# Reshaping a minibinder for the doublecortin domain of oxygen-regulated protein 1

A histidine, whose ring offers both a flat packing surface and hydrogen-bonding atoms, sits on a helix beside an exposed strand in the doublecortin domain of human oxygen-regulated protein 1. This site is the target of an 88-residue minibinder.

Target sequence: RSLVVFRNGDPKTRRAVLLSRRVTQSFEAFLQHLTEVMQRPVVKLYATDGRRVPSLQAVILSSGAVVAAGREPFKPGNYD

Starting binder: NFEGVDMDKILKELSEIVEKEPPLLRRLGRALIKFIRDNSKLILQGKKVTKKADGLTFTAYIKERLMTLMAEVTNEKGETLVAVMALN

The predicted pose of the binder on its target:
């Protein structure tokens, strides 16, 4: 599946992430990978409407877009 | 050296994903997959491989602590256009 990852507070910073279907990694490991992709700390994910995405299952069931954040709160924006 | 990483399966799954993308992402994804395939032996030996072509930089390696194939295509400004995270 492909996933679009936005930087929280900066909808222009987006990354296309291609995910294999093997799902053996923890959510923490997934956030570590996103930290490398986004080149800044990623400790939580939000849906584009600001709801928390708390797990890999929630990412898989998502619309294919998430907002990557550090410790800061969700920042509304045009994430599309 | 990276036991448990099935590169052929990963590349097949990535190809299926890429072929469903819009033209620009599809073109970039195909190029990245070819780069990974052409360098699979080095990547599986634990090498980080880099190639520059047409103003783009291709990078691929296995993240050893997580046994995950990481790859990306970056433009001249350092912006990542496509990233691969193949969860093993």
């Amino acid at each position: 599946r492909s996933l679009v990852v936005f930087r929280n507070g900066d909808p222009k910073t987006r990354r296309a992430v291609l995910l294999s279907r093997r799902v053996t990694q923890s959510f923490e490991a997934f956030l570590q990978h996103l930290t490398e992709v986004m080149q800044r700390p990623v400790v939580k994910l939000y849906a584009t409407d600001g709801r928390r995405v708390p797990s890999l299952q929630a990412v898989i069931l998502s619309s294919g877009a998430v907002v990557a954040a550090g410790r800061e709160p969700f920042k509304p924006g045009n994430y599309d | 050296n990276f036991e448990g990483v099935d590169m052929d399966k990963i590349l097949k799954e990535l190809s299926e994903i890429v072929e469903k993308e819009p033209p620009l992402l599809r073109r970039l994804g195909r190029a990245l997959i070819k780069f990974i395939r052409d360098n699979s032996k080095l990547i599986l030996q634990g090498k980080k491989v880099t190639k520059k072509a047409d103003g783009l930089t291709f990078t691929a390696y296995i993240k050893e602590r997580l046994m995950t194939l990481m790859a990306e295509v970056t433009n001249e400004k350092g912006e990542t256009l496509v990233a691969v995270m193949a969860l093993n």

Every structure here, like every gain, loss or neutral effect, is a computational estimate rather than a measurement. Each mutant is made from and compared with the reference, the best binder up to that point.

## 1. Y61R/A83I/L87T

What do Y61R in strand 2, A83I in strand 4 and L87T in the tail do together?

Prediction: Predicted binding is stronger, and this mutant becomes the reference. I83 keeps alanine's backbone hydrogen bonds to target A16 and L18 and its contact with V37, while its larger side chain also reaches R15 and V17. R61 gives up a hydrogen bond to target E36, and T87 trades target Q25 for V23. Fuller packing along the strand may explain the gain, though no substitution is isolated.

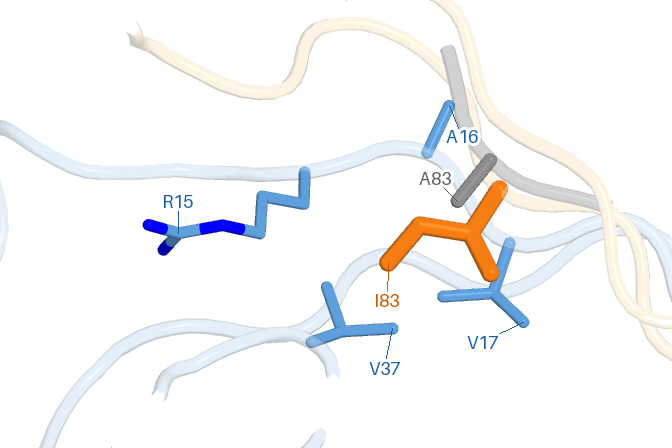
A83I beside target R15, A16, V17 and V37, with the old side chain gray, the new one orange and target residues blue. The close-ups each come from a single predicted structure, whose polar contacts are dashed; a bond that most other predictions lack is treated as absent in the text.

## 2. T87Q

How does glutamine compare with threonine in the binder's tail?

Prediction: T87Q is predicted to diminish binding, so threonine stays. Glutamine keeps the backbone bond to target S20 but leaves R22 and V23 to hydrogen-bond with T24 and touch Q25. Binder E13 and M70 also lose contacts, suggesting that the longer reach unsettles other parts of the interface.

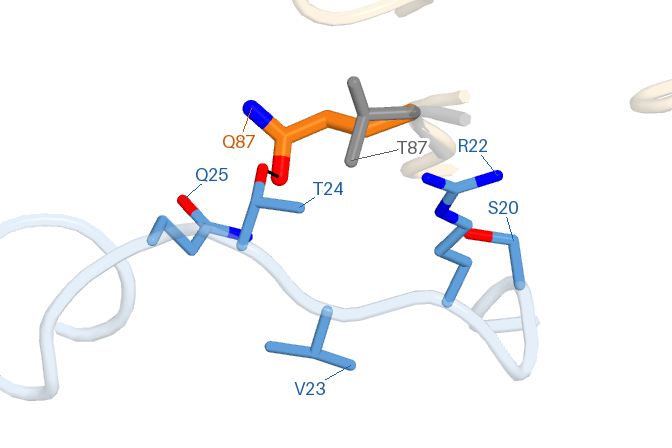
T87Q with target S20, R22, V23, T24 and Q25.

## 3. P22E/L44K/M85F

What follows from P22E in a loop, L44K in helix 2 and M85F in strand 4?

Prediction: The mutant is probably inferior by the score and is set aside. Binder positions 22 and 44 make no lasting target contact before or after. F85 exchanges methionine's contacts with target F30 and L34 for V17, V23 and V37. The rigid ring may fit less well against the helix, but the other substitutions could also contribute.

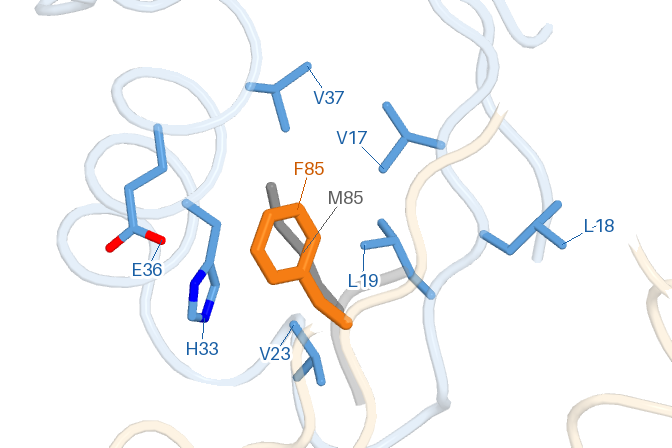
M85F among target V17, L19, V23, H33 and V37.

## 4. V82T

What happens when V82T replaces a methyl group with a hydroxyl in strand 4?

Prediction: The predicted gain is large, giving a new reference. Valine rests against target L18, whereas threonine, in a shifted pose, forms backbone hydrogen bonds with A16 and L18 and touches V37. That role previously belonged to binder I83, so the strand appears to slide by one residue. The benefit plausibly comes from this new alignment more than from any bond made by the hydroxyl.

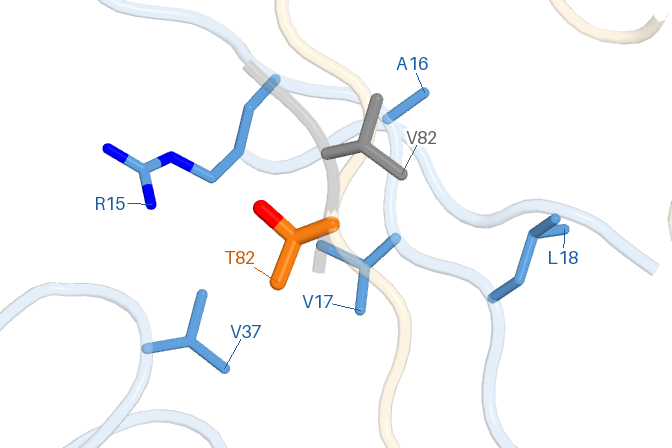
V82T with target R15, A16, V17, L18 and V37.

## 5. R61Y/K63V/M70I

How does the binder respond to R61Y/K63V/M70I across strands 2 and 3?

Prediction: The combination is predicted to be advantageous and is carried forward. The restored Y61 lies against target E36 and hydrogen-bonds to it, where arginine had no stable partner. V63 replaces a salt bridge to E36 with packing, and I70 still touches E36 but leaves target H33, which gains a hydrogen bond from binder T68. A closer fit around this helix may be responsible, but the credit cannot be divided.

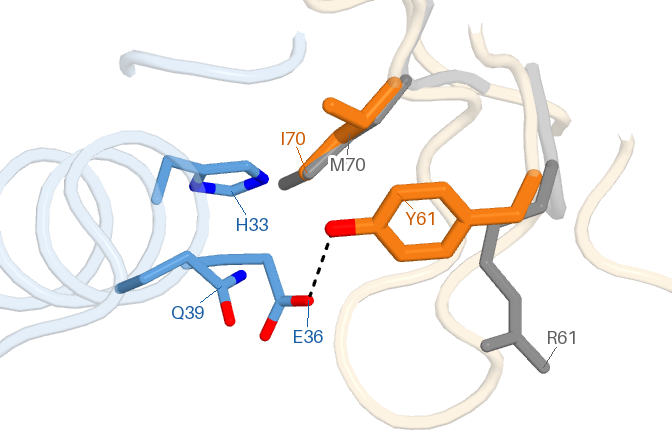
M70I and R61Y near target H33, E36 and Q39.

## 6. I17K

What is the effect of I17K in helix 1?

Prediction: It is predicted to boost binding slightly and joins the reference. Isoleucine's nonpolar contact with target L18 gives way to a hydrogen bond with the backbone of L19, and binder E21 gains one to the backbone of target S2. A flexible side chain with a polar tip may suit this stretch of accessible backbone.

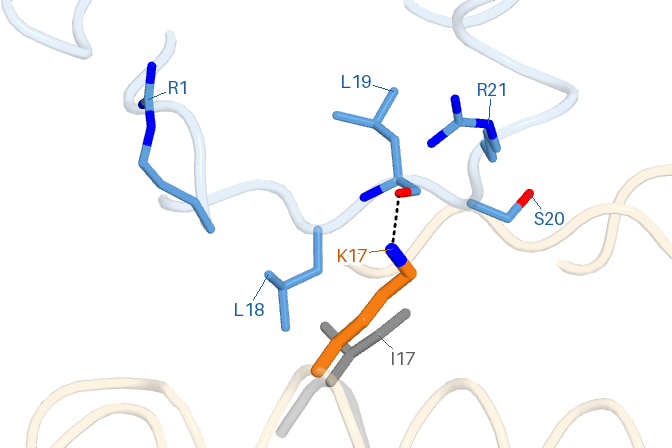
I17K with target R1, L18, L19, S20 and R21.

## 7. E13L/I70R/N88E

What comes of combining E13L in helix 1, I70R in strand 3 and N88E at the C-terminus?

Prediction: Predicted binding is weaker, and the reference stands. R70 adds a hydrogen bond to the backbone of target V37 but brings positive charge close to R15. E88 holds target R22 only through a backbone bond, and L13 loses a marginal contact with S20. Binder R65 also loses its salt bridge to target E36, and T68 its bond to H33. Repulsion and these lost links are both plausible causes.

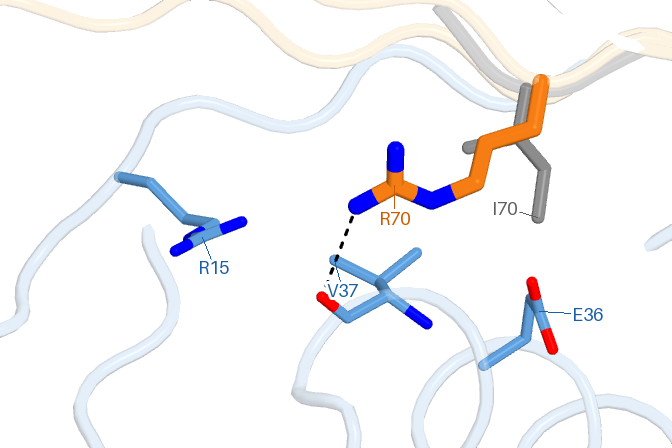
I70R near target R15, E36 and V37.

## 8. L66R/T68V/M85L

How do L66R in a loop, T68V in strand 3 and M85L in strand 4 fare?

Prediction: Together they bring a predicted loss and are dropped. R66 reaches target Q32 and still touches H33, but lacks leucine's contact with E36 and backbone bond to R22. V68 has no hydroxyl to bond with target H33, while L85 meets S20 as methionine does. The changes facing the target helix seem the likelier cause, though none is tested alone.

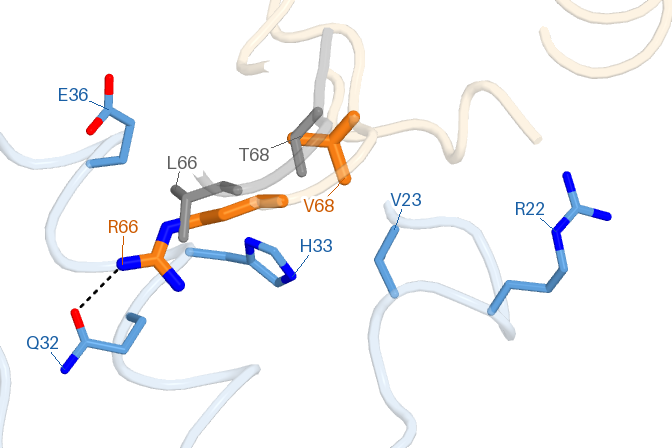
L66R and T68V with target R22, V23, Q32, H33 and E36.

## 9. L66N

What does the single loop substitution L66N do?

Prediction: It is predicted to be damaging, so leucine remains. Leucine lies against target H33 and E36, whereas asparagine only grazes H33. Binder R65 and T68 lose their polar links to the same helix, suggesting that leucine's nonpolar bulk helps position its neighbours.

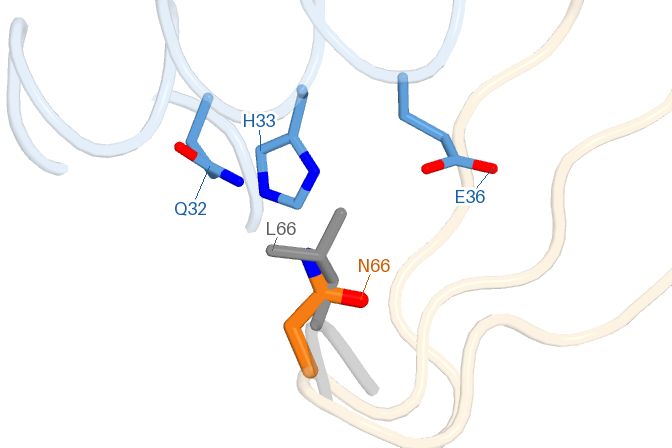
L66N beside target Q32, H33 and E36.

## 10. A86Y

What if A86Y places an aromatic ring at the end of strand 4?

Prediction: This mutant is inferior by the score and is not kept. Tyrosine preserves alanine's contacts with target S20 and R22 and adds V23 and H33, but binder V84 loses touch with target V23. The ring may compete for space that is already well used.

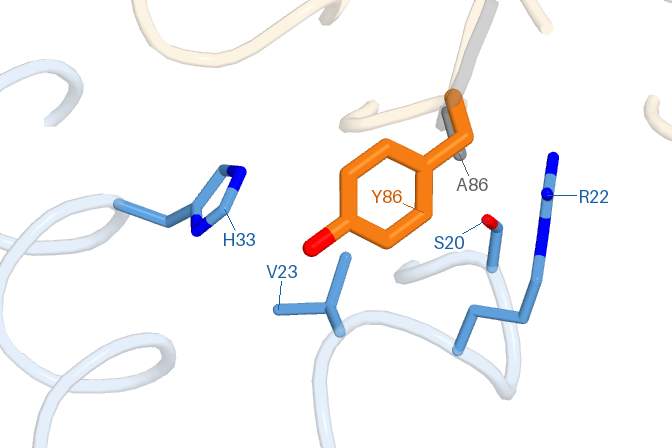
A86Y with target S20, R22, V23 and H33.

## 11. E72Q

What happens when E72Q removes a charge from strand 3?

Prediction: The substitution is predicted to be tolerated, with no clear change, and the reference keeps glutamate. The salt bridge to target R15 becomes a hydrogen bond, so a neutral polar partner appears to serve about as well.

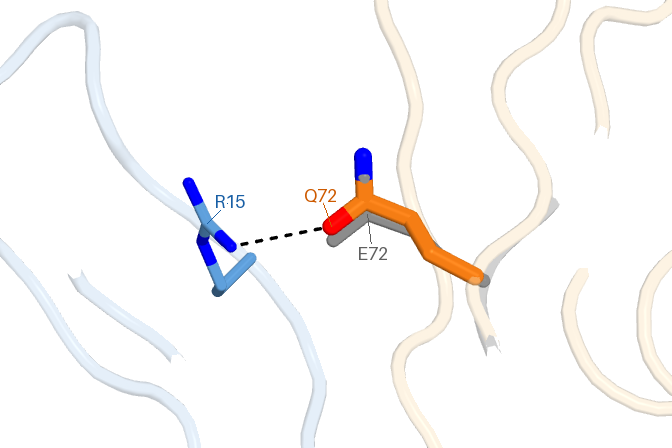
E72Q beside target R15.

## 12. E21T

How does E21T, in the loop after helix 1, affect the interface?

Prediction: Predicted binding is essentially unchanged, and the reference stays. Threonine keeps the contact with target L18 but loses those with R1 and S2, hydrogen bonds included. Those bonds near the end of the target chain may be worth little, perhaps because water competes for them.

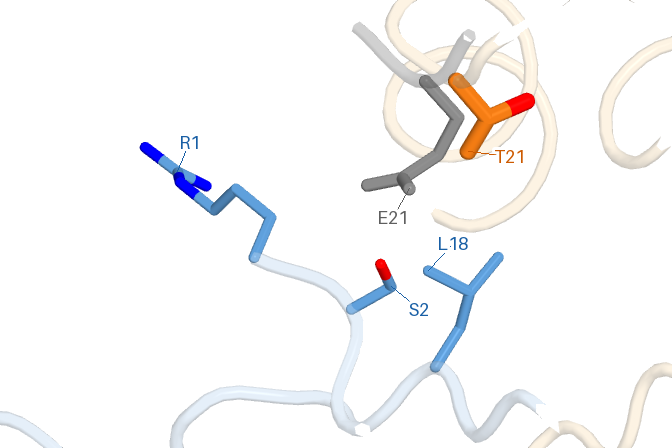
E21T with target R1, S2 and L18.

## 13. L66E

What does L66E, which puts an acid in the loop before strand 3, change?

Prediction: Computed binding is weaker, and leucine is retained. Glutamate still touches target H33 but no longer E36 or R22, and binder R65 and T68 again lose their bonds to the helix. A carboxylate is probably a poor replacement for a nonpolar group beside the target's acidic E36.

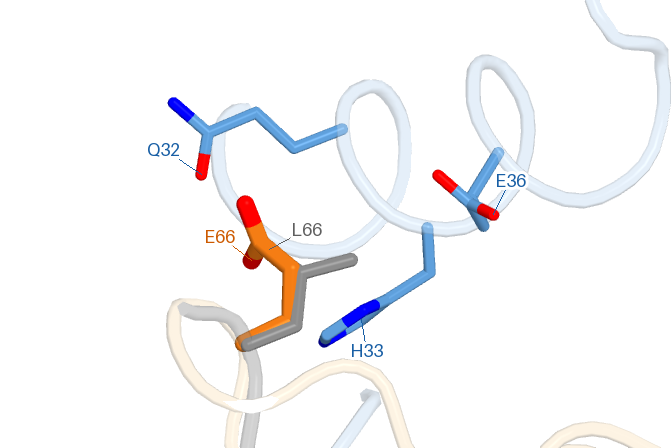
L66E near target Q32, H33 and E36.

## 14. K17L/L66Y/N88Y

What results from K17L in helix 1, L66Y in the loop and N88Y at the C-terminus?

Prediction: The set is predicted to diminish binding and is discarded. L17 cannot make lysine's hydrogen bond to the backbone of target L19, while Y88 remains on R22. Y66 engages target Q32 and H33 but gives up E36 and R22, and binder R65 loses its salt bridge. This resembles L66R, although the cost here may be shared.

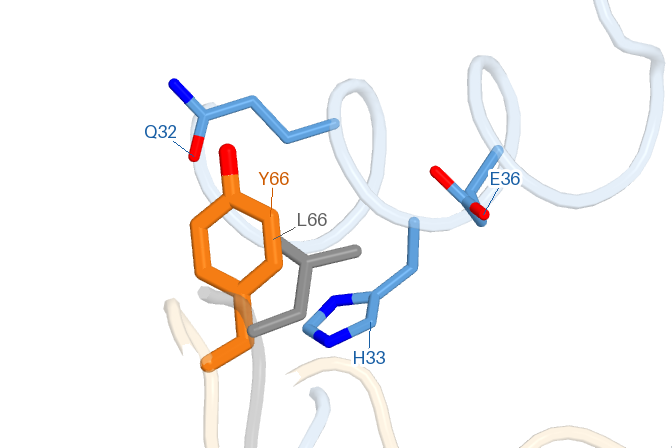
L66Y with target Q32, H33 and E36.

## 15. L25E/L66S/M85L

How does the binder fare with L25E in helix 2, L66S in the loop and M85L in strand 4?

Prediction: The predicted loss is large, and none is adopted. E25 puts a charge against target A16, previously met by leucine. S66 only brushes target H33, the bonds from binder R65 and T68 disappear, and L85 keeps its contact with target S20. Weakening two nonpolar patches at once may account for the size of the loss.

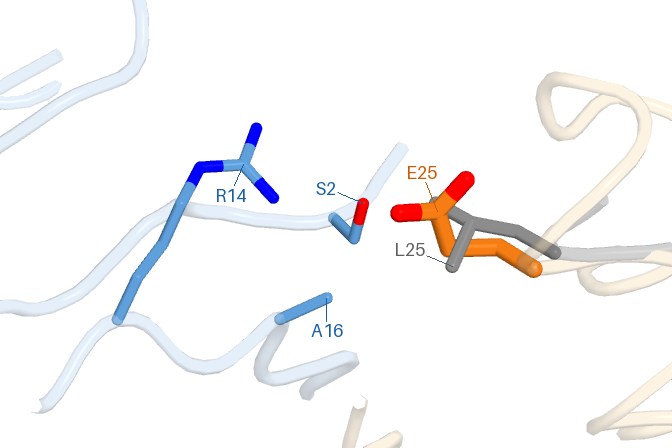
L25E near target S2, R14 and A16.

## The resulting binder

The best design is mutant 6, which carries I17K/K63V/M70I/V82T/A83I/L87T, with position 61 back to tyrosine. It is far superior to the start by the score, and its interface is modelled with confidence.

Final binder: NFEGVDMDKILKELSEKVEKEPPLLRRLGRALIKFIRDNSKLILQGKKVTKKADGLTFTAYIVERLMTLIAEVTNEKGETLTIVMATN

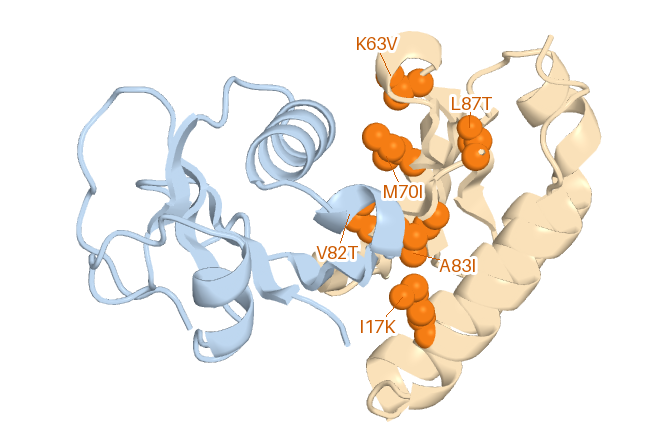
The whole final complex, with the target pale blue, the binder pale orange and side chains that differ from the start as orange spheres.

## What does this target want from a binder?

The predictions favor a strand that pairs its backbone with target A16, L18 and S20 through binder T80, T82, V84 and A86. Threonine at 82 gives the clearest single gain, and small alanine is preferred to tyrosine at 86. Nearby, lysine at binder position 17 adds a little.

Against the target helix, they favor leucine at binder position 66, with T68 hydrogen-bonding to target H33. Binder Y61, V63 and I70 surround target E36, and R65 supplies the opposite charge. Binder positions 21 and 72 each accept a neutral polar replacement.

The predictions argue against asparagine or glutamate at binder position 66. On the weaker evidence of combined substitutions, they also disfavor arginine, tyrosine or serine there, a positive charge near target R15, and an acid against target A16.